Side-chain swaps in a minibinder against a Blepharisma stoltei protein-tyrosine-phosphatase

The surface this binder covers is a pocket formed by loops, with helices and further loops around its rim. In phosphatases of this family, the pocket receives the substrate's phosphate. The binder, 92 residues long, lays its first two helices across this surface. Nothing here was tested in an assay: all structures and all effects on binding are a model's predictions.

Target sequence: MVDLDEANNYFGFYYEPMHEIEQGLYLGCMRAAECEELLRAHNIKYIVQALESQYTERFDWITYHFVEIWDNPYQDLAKHLPSALQFIHQHLSAGENVLVHCAAGISRSSSIVIAYLMGKHLIDFYQAFDRVSSKRSCVSPNFGFRKQLKDTGEQQLRTYLILP

Starting binder: SQLLSYKLMYQEILNALLDMPPEEQKEFAEPMSKLLMGIVISFAAYLKQQGLDPEDYGLDEENIADAESGDPEKMIKFLKKQVAELEKRLKQ

The predicted pose of the binder on its target:
Amino acid sequence: MVDLDEANNYFGFYYEPMHEIEQGLYLGCMRAAECEELLRAHNIKYIVQALESQYTERFDWITYHFVEIWDNPYQDLAKHLPSALQFIHQHLSAGENVLVHCAAGISRSSSIVIAYLMGKHLIDFYQAFDRVSSKRSCVSPNFGFRKQLKDTGEQQLRTYLILP
Amino acid sequence: SQLLSYKLMYQEILNALLDMPPEEQKEFAEPMSKLLMGIVISFAAYLKQQGLDPEDYGLDEENIADAESGDPEKMIKFLKKQVAELEKRLKQ
Repeated sequence: MVDLDEANNYFGFYYEPMHEIEQGLYLGCMRAAECEELLRAHNIKYIVQALESQYTERFDWITYHFVEIWDNPYQDLAKHLPSALQFIHQHLSAGENVLVHCAAGISRSSSIVIAYLMGKHLIDFYQAFDRVSSKRSCVSPNFGFRKQLKDTGEQQLRTYLILP
Repeated sequence: SQLLSYKLMYQEILNALLDMPPEEQKEFAEPMSKLLMGIVISFAAYLKQQGLDPEDYGLDEENIADAESGDPEKMIKFLKKQVAELEKRLKQ
């Protein structure tokens, strides 16, 4: 049995609320997005927020891109990818740090990050998933999001990165 | 609200486990249990800061053992209870 007080000291290091997937690109949960100290420590100035609504506290020094999406297989992820990927790429290319998050950092936000890597590196879904999961092992896009990413494909996703 | 944030985090983990066929659930249960325990610890700390008893919110030793277990069936049981408990309180 885990003592919550003792576990807090111990499990505070078990799973970071966000992980750096590649230089400047972070993937995380609501705990990360609501932690001013963490965001400042990692110089996060841009957040892609993939939630049903804008539930979290918003900081006036951060620029937000909101993706209104429920975590279920029948939600249309693909329609959001052009604007979300353009936002990510624009700011990463400028040398800025971007956090992509949803509630737990498992499905919605990981799908967007996977899509970004697919387009940026021209790799398929499985290759991108492998890269993301090597940094954040809990990622698991739902079945519908996986299908949409595979159906869209890396070539199409890359075209979103070069949009003005 | 913080209660809504924790409910949404629990719900996403629950969704992920339920999206998997049973044979795949076991493979992902360990990283999910680590993430889940991070959330449980954070929630308990938040409740204590508010002067509330985590056990009143379903965070007793027996339920936490289910969350930590790495057993998909026990973790799903814990998550369903947590989501239901928080939904009830959010409607108050």

Each candidate is built on the baseline, the best design up to that point, and compared with it. Target residues are labelled as such, and all others belong to the binder.

Candidate 1. Applied to the starting binder, E12L with G38E is predicted to be highly detrimental to binding. E12 reaches into the pocket, hydrogen bonding to the backbone of target A103, A104, I106 and S107 and forming a salt bridge with target R108. Leucine can do neither, and the model cannot place the variant reliably. Losing the carboxylate is the likely cause, though G38E also adds bulk and charge where there was no lasting contact.

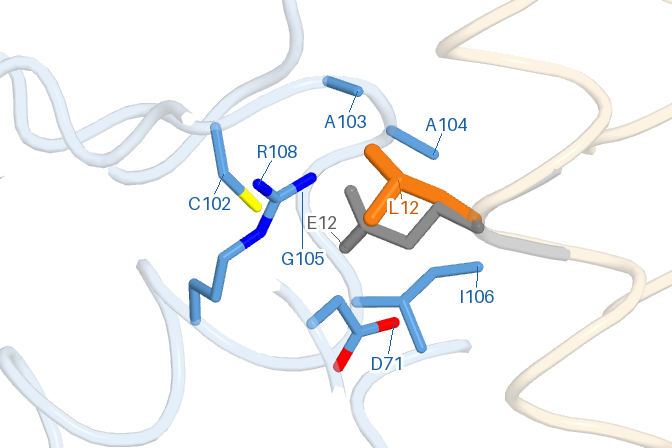
E12L laid onto the baseline's pose near target D71, C102 to I106 and R108, with the old side chain gray, the new one orange and target residues blue. Here and below, any dashes link polar atoms that lie close in one sampled model; the description keeps to bonds found in a majority of the models.

Candidate 2. With L8K, I13E and A16P, the predicted grip on the target is far looser, and no dependable complex emerges. In the baseline, L8 rests against target M30 and Y55, I13 lies against target I106, and A16 grazes that same isoleucine. Two hydrophobic contacts become charged while a proline enters helix 1, and any of these could be responsible.

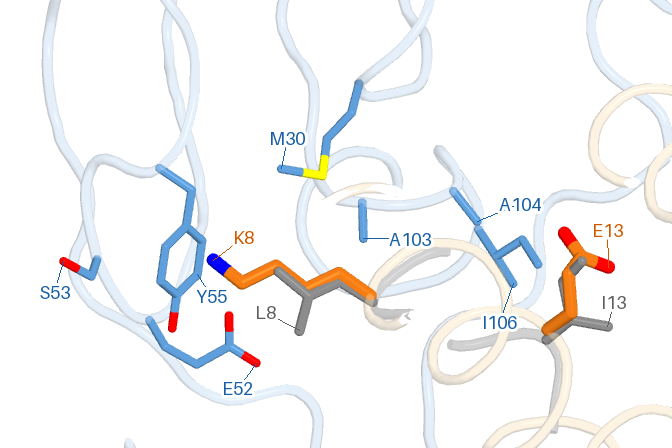
L8K and I13E laid onto the baseline's pose near target M30, Y55 and I106.

Candidate 3. With E12L and D19G, the modelled interaction suffers badly, and the binder's placement is uncertain. Besides the pocket carboxylate, this candidate gives up D19, which forms a salt bridge with target R146 and hydrogen bonds to the backbone of target F143. E12L is the swap shared with candidate 1, making it the stronger suspect.

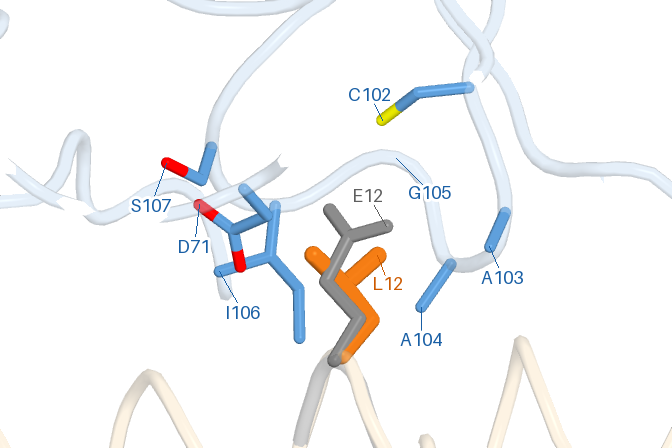
E12L laid onto the baseline's pose near target D71 and C102 to S107.

Candidate 4. Q2E with D19N is called far better by the model, and becomes the baseline. The contacts do not explain the gain. N19 keeps none of the aspartate's contacts with target N142, F143 and R146, while E2 sits near a like charge, target E34, which Q2 only brushed. Neither swap can be credited alone, but the salt bridge from position 19 appears dispensable.

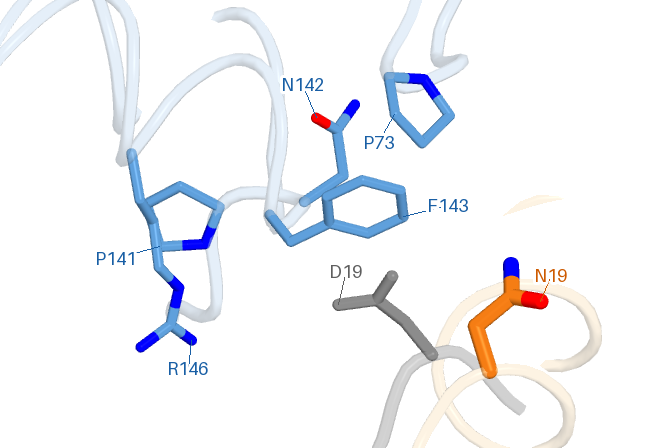
D19N beside target P73, P141, N142, F143 and R146.

Candidate 5. According to the structural model, combining L35Y, I39D and A44L decreases binding. L35 nestles among target Y15, I106 and C138, whereas tyrosine trades target I106 for target H19. D39 gains a salt bridge with target R31, and L44 makes no lasting contact. A16 also slips off target I106, and P31 off target C138, so the lost packing may outweigh the new charge pair.

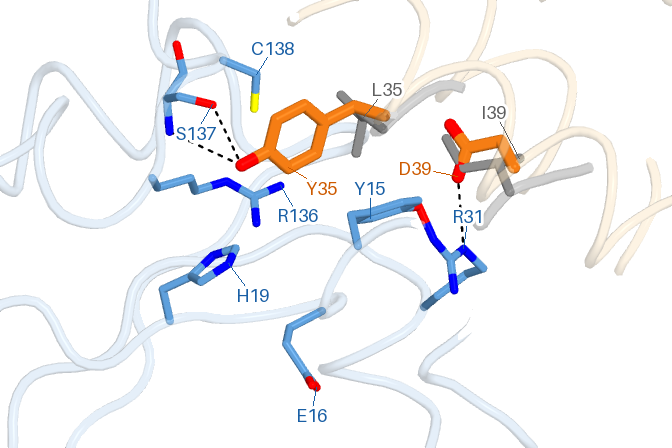
L35Y and I39D near target Y15, H19, R31 and C138.

Candidate 6. E12W together with E68W is predicted to be very harmful to binding, leaving no trustworthy arrangement of the two chains. Tryptophan is much bulkier than glutamate and offers no negative charge to target R108. Replacing E68, on helix 3, also removes a side chain that hydrogen bonds to the backbone of target V2, so the causes cannot be separated.

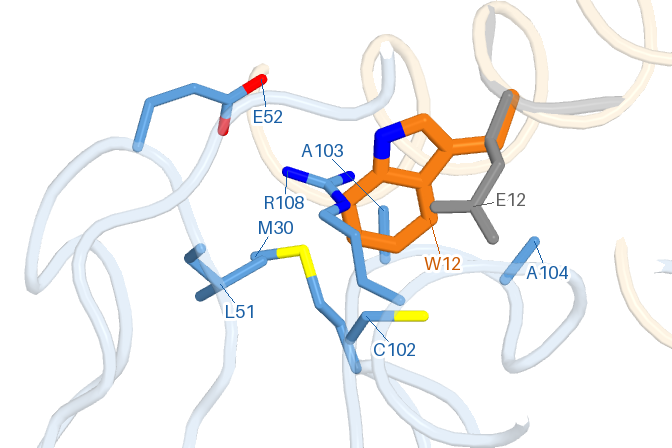
E12W laid onto the baseline's pose near target M30, C102, A103, A104 and R108.

Candidate 7. The S5W and E12L variant's computed grip is much looser than the baseline's, and again the model cannot settle on a complex. A large ring replaces S5, which hydrogen bonds to target E34. More tellingly, replacing E12 has now given this result alongside several different swaps, which suggests that the pocket depends on its carboxylate.

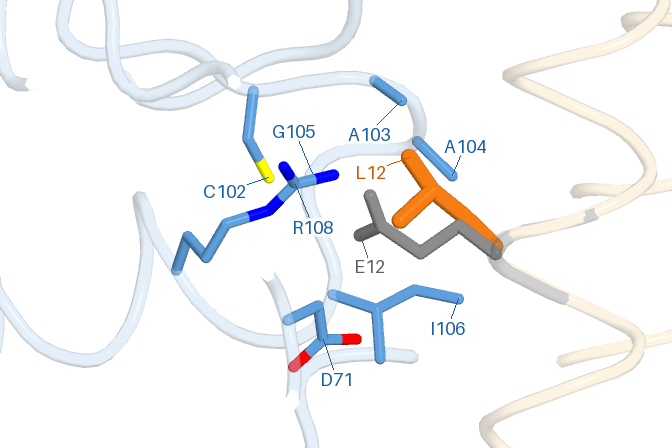
E12L laid onto the baseline's pose near target D71, C102 to I106 and R108.

Candidate 8. With K34R and L35E, the predicted interaction suffers. R34 only skims target Y15, much as lysine did. E35 finds a salt bridge with target R136 and still meets target C138, but loses target Y15 and I106. A16 and M32 also leave target I106. As in candidate 5, a new charge pair seems poor compensation for hydrophobic contact.

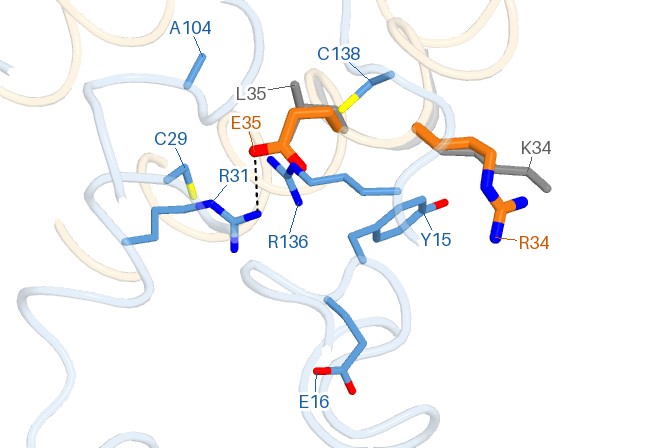
L35E and K34R near target Y15, R31, R136 and C138.

Candidate 9. The model's call on P31A with I39V is far worse. The ring of P31 sits against target S137 and C138, while the smaller alanine only grazes target S137. Neither isoleucine nor valine at position 39 makes lasting contact here, which points toward the proline. M9 also loses target M30, hinting at a wider change in fit.

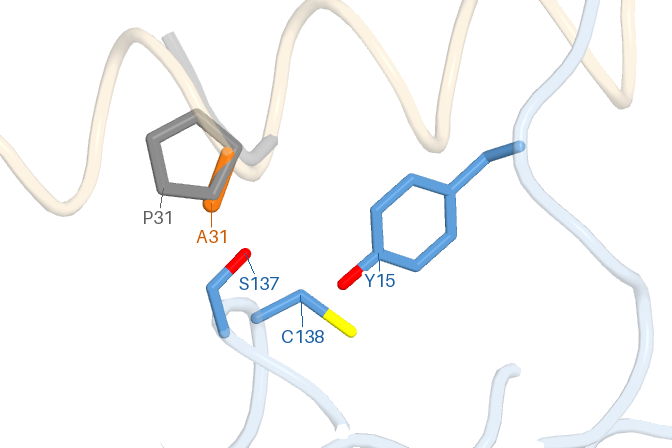
P31A beside target Y15, S137 and C138.

Candidate 10. According to the model, P31A with L35A sharply decreases binding. A31 has no lasting contact, and A35 only brushes target Y14, Y15 and C138. M9 leaves target M30, and A16 leaves target I106. Shortening two side chains that share target C138 probably leaves this patch underfilled.

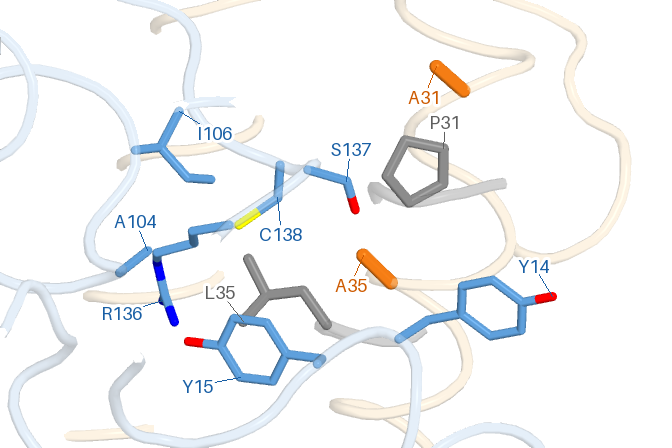
L35A and P31A near target Y15, I106, S137 and C138.

Candidate 11. Applied to the baseline, P31A with A44K is expected to be strongly detrimental to binding. A31 makes only glancing contact with target Y15 and S137, and K44 loses the alanine's faint touch on target L4. A16 drops its contact with target I106, and S42 its hydrogen bond to target R31. P31A is never tried alone, but its presence in candidates 9, 10 and 11 suggests that the proline matters.

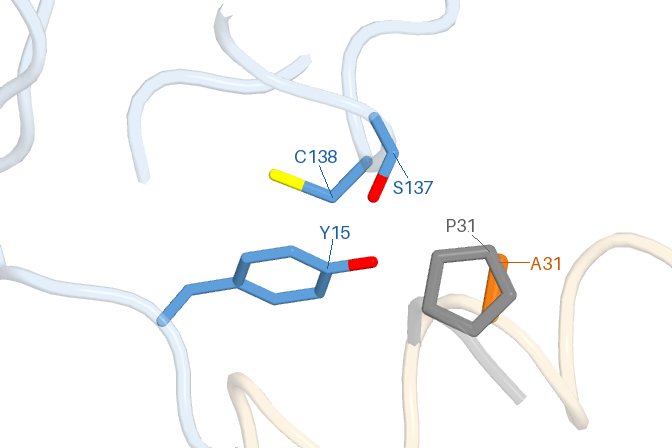
P31A next to target Y15, S137 and C138.

Candidate 12. With L35K and V40I, the modelled grip is far looser. K35 keeps target C138 but gives up target Y15 and I106, and I40 loses the valine's slight contact with target L4. Other contacts rearrange: M9, for example, moves from target M30 to target A104. Every replacement tried for L35 loses its close contact with target I106, suggesting that leucine's size and nonpolar character suit this spot.

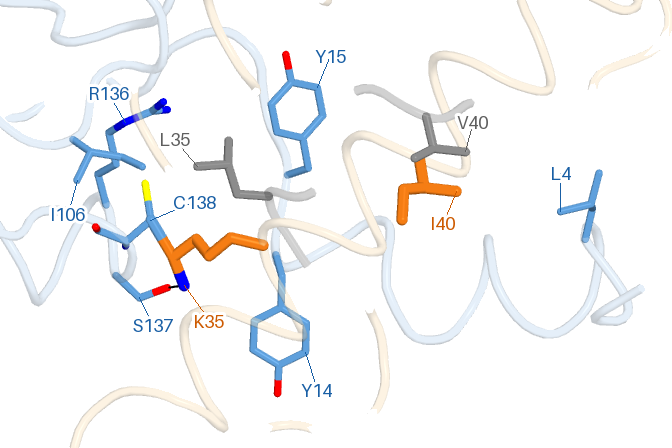
L35K and V40I near target L4, Y15, I106 and C138.

Candidate 13. With L4T and L8M, the predicted interaction is essentially unaffected, and the baseline stays. T4 no longer reaches target Y55. M8 keeps target M30 and exchanges target Y55 for target L51, while M37 gains target Y14. Either the changes offset each other or these leucines contribute little through that tyrosine.

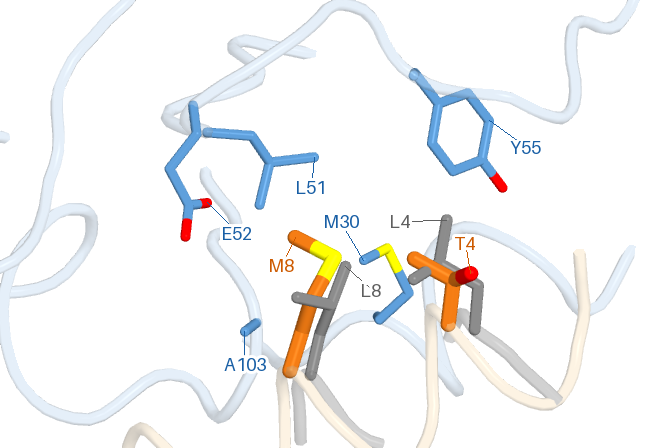
L8M and L4T near target M30, L51 and Y55.

Candidate 14. K34A with V40A is called better by the model, and both swaps join the baseline. K34 only skimmed target Y14 and Y15, whereas A34 sits snugly against target Y15. A40 makes no lasting contact, but M37 now lies against target Y14, and E68 hydrogen bonds to it. Smaller side chains may let helix 2 settle against these tyrosines, though the share of each swap is unknown.

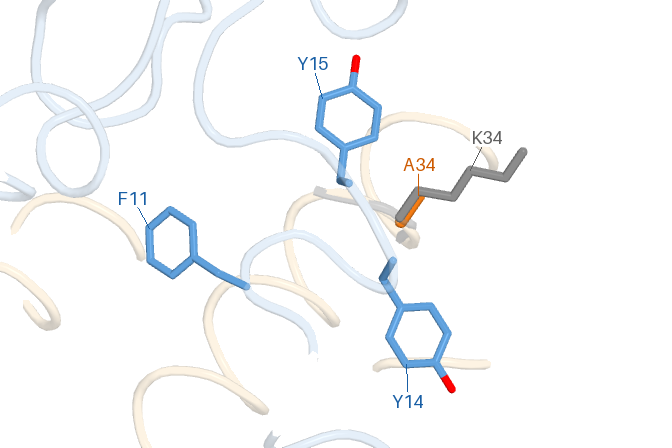
K34A beside target F11, Y14 and Y15.

Candidate 15. According to the structural model, E2H with S5K greatly decreases binding. In the current baseline E2 forms a salt bridge with target R31, and histidine keeps no lasting contact. K5 replaces the serine's hydrogen bond to target E34 with a salt bridge and leans on target M30. However, the binder shifts, and M9, M37 and I41 lose target C29, Y14 and A7 respectively. Either swap could drive that movement.

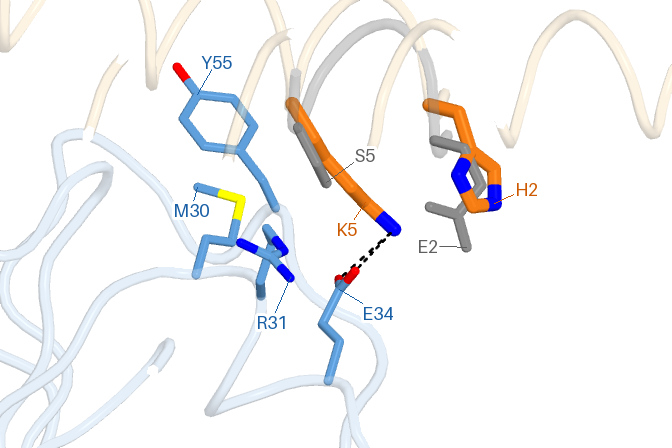
S5K and E2H near target M30, R31, E34 and Y55.

Candidate 16. Together, S5K, L8A and F28K are predicted to be beneficial for binding, and all are kept. K5 pairs with target E34 and lies along target M30 and Y55, despite the nearby positive charge of target R31. A8 only grazes those last two packing partners. F28 rested on target S140, whereas K28 hydrogen bonds to target S133 and the backbone of target S137 and V139, where carbonyl oxygens suit an ammonium group. N15 gains hydrogen bonds to target D71, and E24 meets target F129, though a few packing contacts are lost. No swap is isolated, but the contrast with candidate 15 suggests that K5 depends on its neighbours, perhaps on keeping E2 or on room left by L8A.

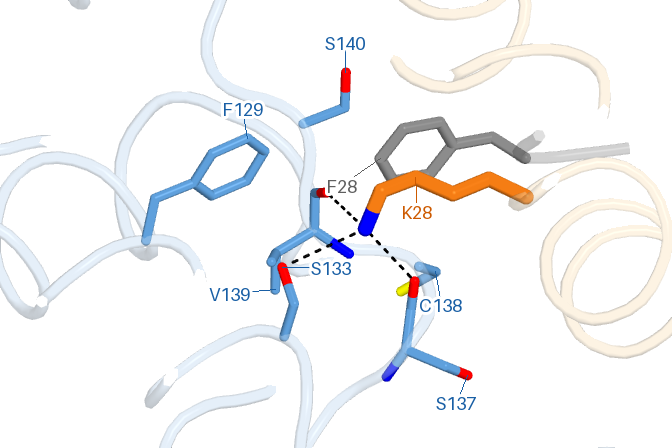
F28K near target F129, S133 and S137 to S140.

The best design overall is candidate 16, which carries Q2E, S5K, L8A, D19N, F28K, K34A and V40A. Its interface is modelled with confidence, and it is predicted to bind far better than the starting binder.

Final binder: SELLKYKAMYQEILNALLNMPPEEQKEKAEPMSALLMGIAISFAAYLKQQGLDPEDYGLDEENIADAESGDPEKMIKFLKKQVAELEKRLKQ

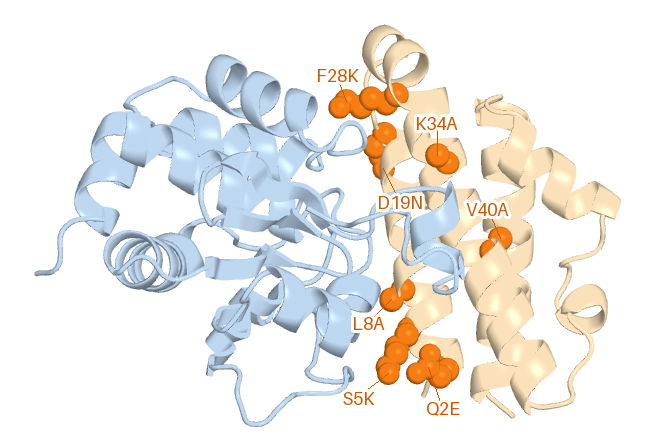
The final complex, with the target pale blue, the binder pale orange and the side chains that differ from the start as orange spheres.

For this target, the predictions most consistently favor a glutamate at binder position 12, facing the pocket's backbone and target R108. Around it they favor nonpolar packing: M9 on target M30 and A103, I13 and M32 on target I106, P31 on target S137 and C138, and L35 among target Y15, I106 and C138. Further along helix 2, the final model places A34, M37, I39 and I41 against the aromatic patch of target Y10, F11, Y14 and Y15.

At the rim they favor complementary polar groups, though these were only tried in combination: E2 by target R31, K5 by target E34, and K28 by target S133 and the adjoining loop backbone. Positions 4, 8 and 19 appear more forgiving. The predictions argue against an uncharged, hydrophobic residue at 12, alanine at 31, a charged, much smaller or much larger residue at 35, and salt bridges gained at the expense of the central packing.